# A minibinder against a Megasphaera sensor histidine kinase

The surface this binder covers combines aromatic and aliphatic side chains with exposed backbone, spread across helices, strands and loops. It belongs to a two-component system sensor histidine kinase from Megasphaera, possibly a single domain of it. All structures and binding effects here are computed rather than measured, and may be mistaken.

Target sequence: MKTSSTRRSLIALARRILHSYFASSSLDLLLAYLAPDVVWLGAGREMSAEGRQRVGDIFRASANRLIPCVMSQETYRAKELTEDLWLVEGSCQLRADSSYKVYLQEYQRCTFIFTVKKRLSQLYHRFGVTNRTSLIHKFKGKA

Starting 80-residue binder: MPGFGPPFLLMLANFKKPKDMLDYIKERFKNASLEELEAAYEYTKAVYERNKNSKYFSKAWSKAFKDALEFFAELIKEKQ

A model of the two together, with the target as the first chain:
């Protein structure tokens, strides 16, 4: 698989996972791409887990604690780390709206480590979410 | 708005334990502005209403959300 094609495919996948999770309140795509040895690093200090089963259980238990969001100002970057490993970063502004016209808008940044087999069409993915205070500081949130 | 921490909506979604969520809310918002408190209150209320009949929403989670809403409401009242 060509490097430029792989880059575009992994960015597209990361975008689909994030839209499914944040905009559609669906775990289907996220769960389908968890590697057996996935490491999840969430937004807070204690938010971590290892292994497909444990990470999956955490997301299933928390699925309804996220109101569907409008995603805007999306940027995606990808970097080949080795021939089999890719880093993909997706960031955006999340706006949570409801029937109450709730206005909560926050920057978020999610990082994925994808494993790609060169000879096979199968994908092996690791999912990680990291957040840095300095990046939040640099992006426009609520004025 | 200064964003010196993880996004609130992600934090609220991702806590494994209800006590940890409540402790986070109390610390994060103890000195928050009225605007921040009102936004967090309304979002938290919307999450609670979405979840109150869910099989994944234990009595402990329900209590933690109610306690969080009370905390927000008291701080909002103090600032009016």

Each candidate is made from, and compared with, the incumbent, the best design so far.

## 1. P6D/Y43F

What affinity change is expected from P6D/Y43F? A large decrease. In the incumbent, binder loop residue P6 touches target A43, while binder Y43, in helix 3, lies against target I67, A96 and L104 and hydrogen-bonds to the I67 backbone. The candidate cannot be placed reliably. Either the new charge or the missing hydroxyl could be responsible.

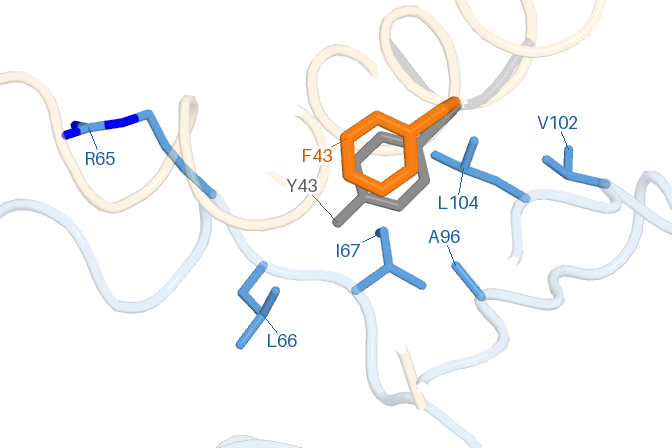
Y43F is overlaid on the incumbent's pose, with the old side chain gray, the new one orange and target residues, including I67, A96 and L104, blue. These views use one predicted model apiece and draw its polar contacts as dashes; the text goes by what most predictions agree on, which may be fewer bonds.

## 2. F8A/E35Y

Is F8A/E35Y a better binder than the incumbent? No, it is predicted to be far poorer. Binder F8, in helix 1, makes a backbone hydrogen bond to target E106, and binder E35, in helix 3, has no steady contact. No dependable pose emerges, and since alanine could keep that bond, the contacts do not explain the loss.

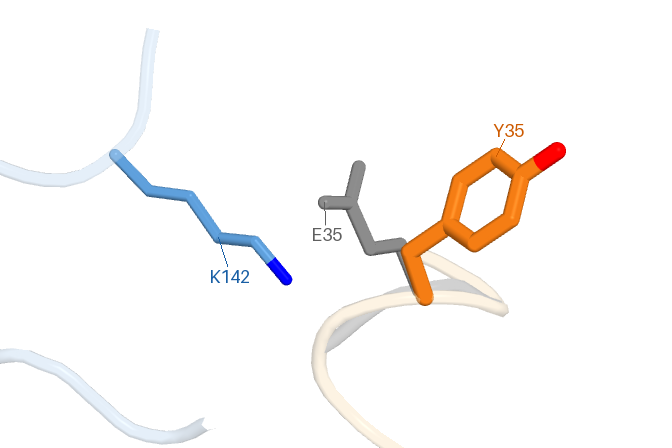
E35Y is overlaid on the incumbent's pose, with target K142.

## 3. A13E

Would A13E hurt binding? Yes, it is predicted to hurt badly. Binder A13, in helix 1, nestles against target R65 and L66, its backbone hydrogen-bonding to S62 and R65. The glutamate version finds no convincing position, which suggests too little room for a long, charged side chain.

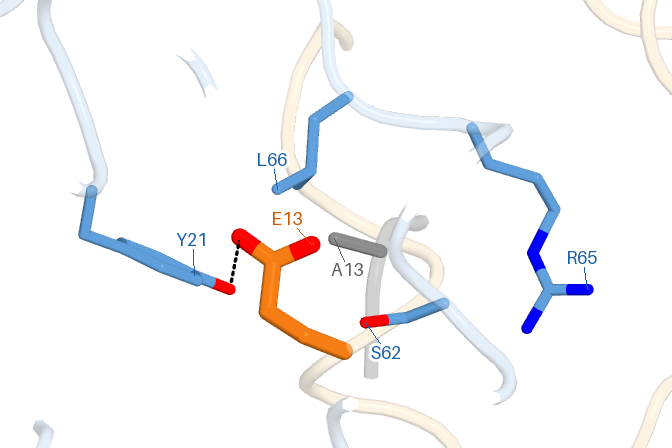
A13E is shown with target Y21, S62, R65 and L66.

## 4. P7L/N14L

How does P7L/N14L affect the bound state? The modelled complex is destabilised. Binder loop position 7 trades target E106 and N131 for Q108 and F127. In helix 1, binder position 14 keeps target W40 and M47 and reaches F59 and S62, but loses its hydrogen bond to Y21. That loss, or the removal of a rigid proline, may outweigh the added packing.

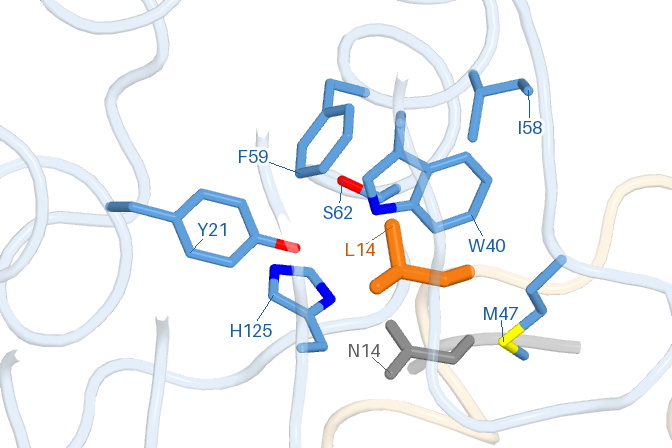
N14L is shown with target Y21, W40, M47, F59 and S62.

## 5. N14F/R50H

How does N14F/R50H compare with the incumbent? It is predicted to outperform it, and both edits are carried forward. Binder F14 gives up the hydrogen bond to target Y21 but lies against Y21, W40, M47, I58, F59 and S62, a largely hydrophobic pocket that plausibly suits an aromatic ring.

In helix 3, binder position 50 keeps target I67 and exchanges a hydrogen bond to S25 for packing and a hydrogen bond with Y100. Binder Y43 also loses its bond to the target I67 backbone. Neither edit can be credited alone.

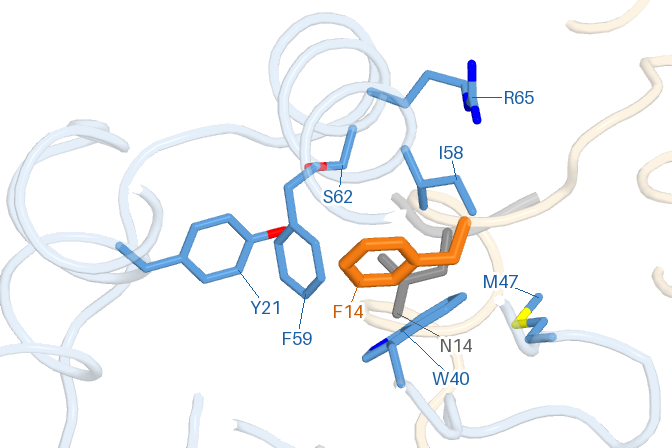
N14F is shown with target Y21, W40, M47, I58, F59 and S62.

## 6. W61D

Is binding lost with W61D? No, it is predicted to be roughly preserved, and the incumbent stays. Binder W61, in helix 4, rests against target R65. Aspartate keeps that contact and adds a salt bridge, perhaps offsetting the missing ring and contacts lost elsewhere, such as binder F15 with target M47.

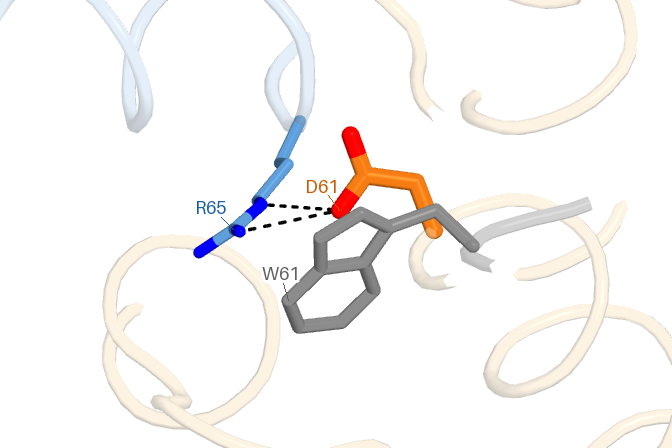
W61D is shown with target R65.

## 7. A13P

What affinity change is expected from A13P? A decrease. Proline retains target S62 and L66 and the backbone bond to R65, but stops packing against R65, and the binder shifts. Its constrained ring and lack of an amide hydrogen may distort helix 1.

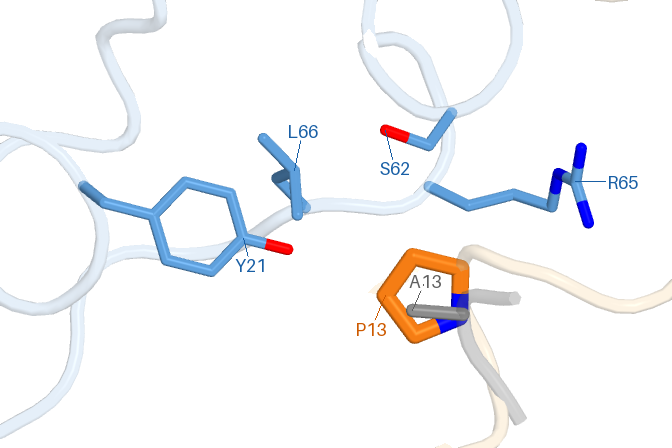
A13P is shown with target Y21, S62, R65 and L66.

## 8. F8L/L9N

Does F8L/L9N make a better binder? No, a far poorer one is predicted. Both helix 1 positions hydrogen-bond through their backbone to target E106, and binder L9 lies against target L94, L104 and E106. The candidate has no trustworthy pose. Burying polar asparagine among leucines is probably costly, though F8L may contribute.

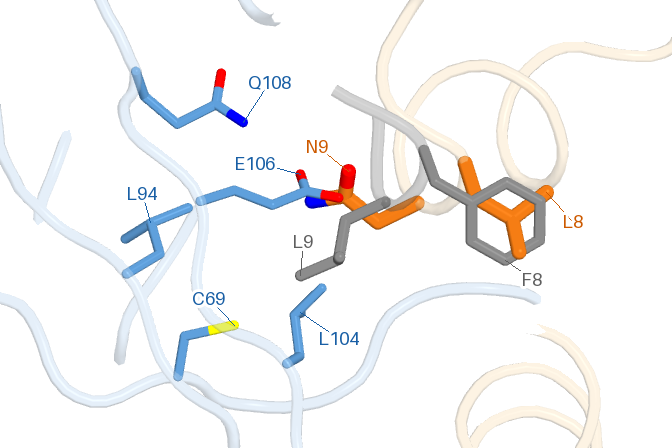
F8L/L9N is shown with target L94, L104 and E106.

## 9. F8M/E35K

Would F8M/E35K weaken the binder's hold? Yes, severely, according to the prediction. Binder M8 keeps the backbone bond to target E106 and touches L104, while binder position 35 still has no lasting contact. Elsewhere, binder P6 and E42 leave target A43 and V102, respectively. The edited residues' own contacts do not explain so large a drop.

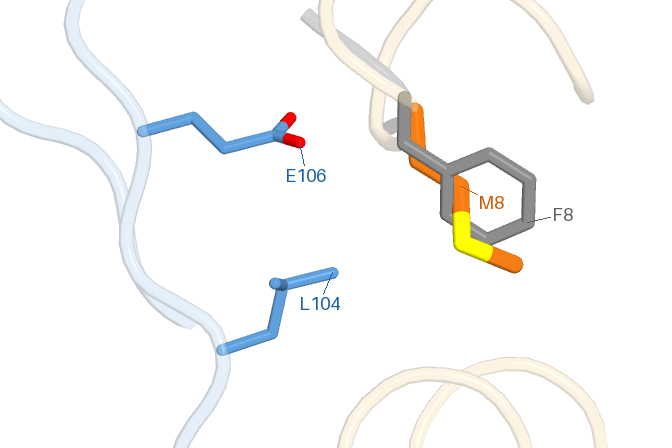
F8M is shown with target L104 and E106.

## 10. L9I

What does L9I do to the bound state? The computed complex is stabilised, and L9I joins the incumbent. Isoleucine keeps target L94 and L104 and the backbone bond to E106, losing only the packing against E106. Its branching close to the backbone may fit this hydrophobic patch better, though no new contact accounts for the gain.

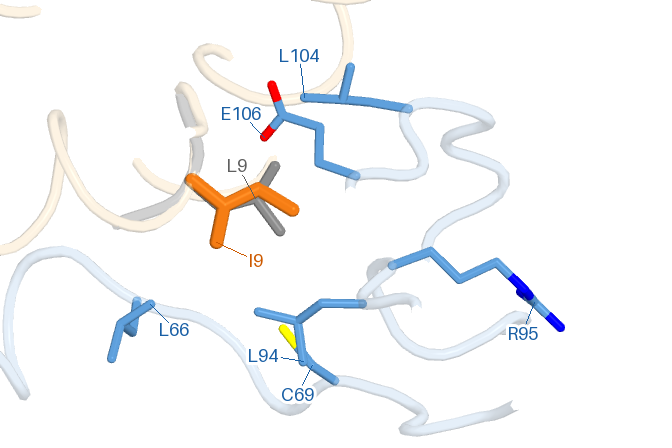
L9I is shown with target L66, L94, L104 and E106.

## 11. P7G/M11E

How does P7G/M11E fare against the incumbent? It is predicted to underperform by a wide margin. Binder P7 touches target E106 and K138, and binder M11, in helix 1, covers target A43, G44 and M47. The candidate's placement is uncertain. Glycine may loosen the binder's loop, while glutamate brings charge to a nonpolar patch.

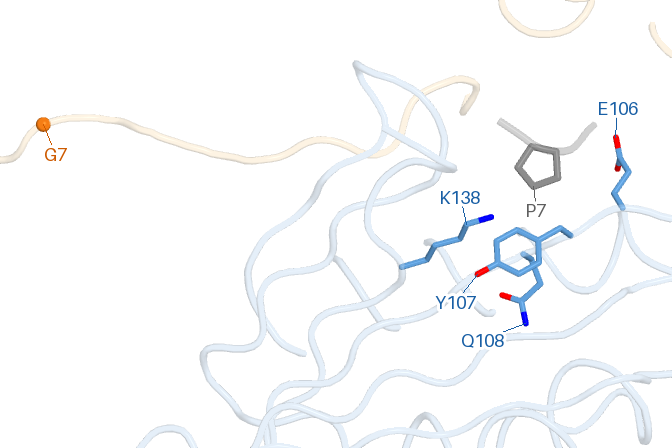
P7G is overlaid on the incumbent's pose, with target E106, Y107, Q108 and K138.

## 12. M11E

Is binding lost with M11E alone? Yes, predicted binding declines sharply. Glutamate hydrogen-bonds to the target G44 backbone but surrenders methionine's packing against A43, G44 and M47. The pose moves, and binder I9 leaves target L94. The new bond apparently cannot repay the lost hydrophobic contact.

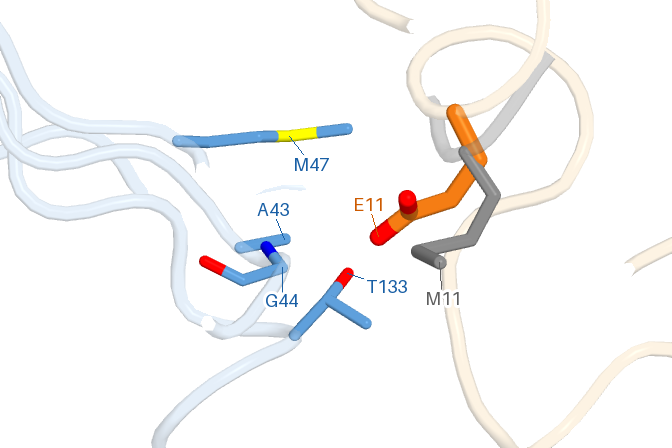
M11E is shown with target A43, G44 and M47.

## 13. M11I/N51Y

What affinity change is expected from M11I/N51Y? A large decrease. Binder I11 reaches only target M47. In helix 3, binder position 51 keeps its bond to the target L66 backbone, moves another from N64 to A63, and adds packing against R65 and L66. Isoleucine may lack methionine's reach, but the bulky tyrosine could also be at fault.

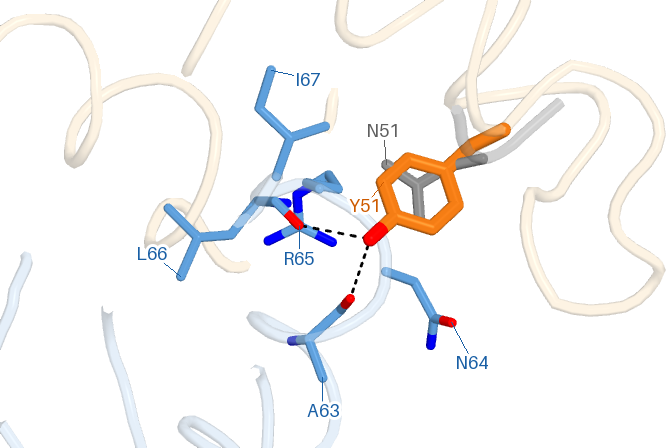
N51Y is shown with target A63, N64, R65 and L66.

## 14. P7K/A39T

Is P7K/A39T the better binder? No, it is computed to be much poorer. Where proline sits against target E106 and K138, lysine only grazes A43, E106 and Q108, forming no salt bridge. Binder position 39, in helix 3, keeps target L104. A looser loop is a plausible cause, although the threonine cannot be excluded.

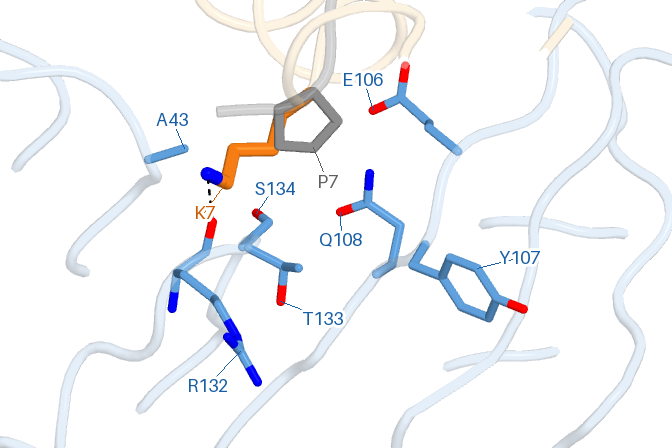
P7K is shown with target A43, E106 and Q108.

## 15. P7G

Would P7G alone hurt binding? Yes, it is predicted to hurt. Glycine merely brushes target E106, Q108 and V129, and binder A39 and E42 lose target L104 and V102, respectively. This suggests that proline's ring supplies both packing and useful stiffness.

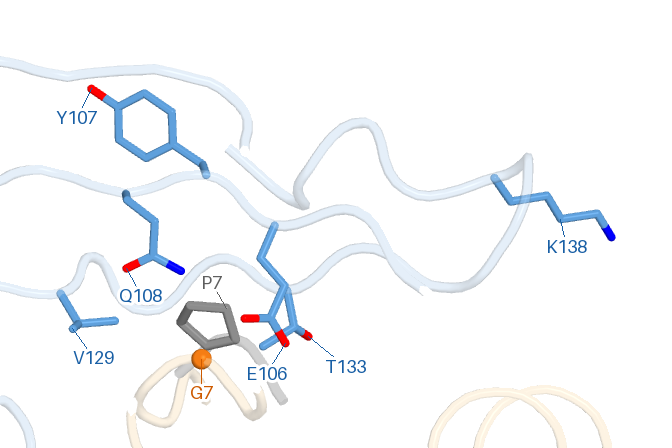
P7G is shown with target E106, Q108, V129 and K138.

## 16. I9L/M11Q

How does I9L/M11Q affect the bound state? The modelled complex is strongly destabilised. Binder L9 keeps target L94 and the E106 bond but trades L104 for L66, while binder Q11 retains only target M47. Both edits may contribute, since one undoes a favorable change and the other uncovers target A43 and G44.

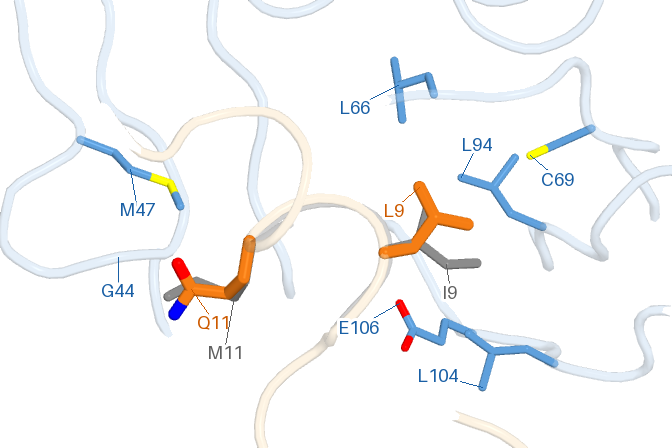
I9L/M11Q is shown with target G44, M47, L66, L94 and L104.

## What this target wants

The best design is candidate 10, carrying L9I/N14F/R50H, and it is predicted to bind far better than the start.

Final sequence: MPGFGPPFILMLAFFKKPKDMLDYIKERFKNASLEELEAAYEYTKAVYEHNKNSKYFSKAWSKAFKDALEFFAELIKEKQ

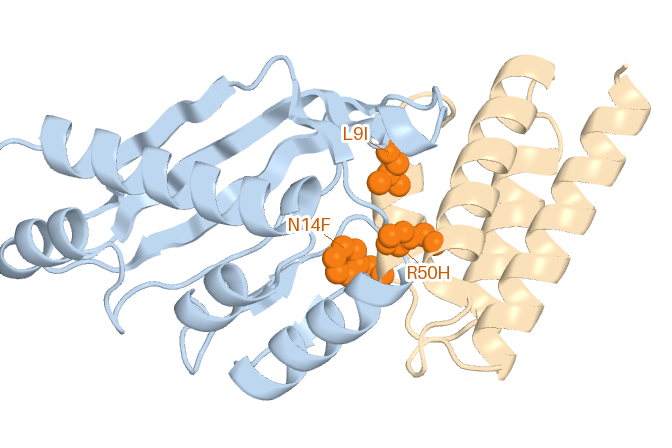
The final complex has the target in pale blue and the binder in pale orange, with the L9I/N14F/R50H side chains as orange spheres.

The predictions favor a closely fitting, hydrophobic helix 1: isoleucine at 9 against target L94 and L104, methionine at 11 across target A43, G44 and M47, and a small alanine at 13 beside target L66. The binder's backbone hydrogen-bonds to target E106 and R65. Phenylalanine at 14, in the target's aromatic pocket, is favored jointly with histidine at 50, beside target Y100. Binder position 61 accepts either tryptophan or aspartate against target R65.

The predictions argue against glutamate at 11 or 13, proline at 13 and glycine at 7. Every candidate replacing binder P7, F8 or M11 fares worse. Keeping binder P6, F8, E35, A39, Y43 and N51 is prudent, though the evidence for them comes only from paired edits.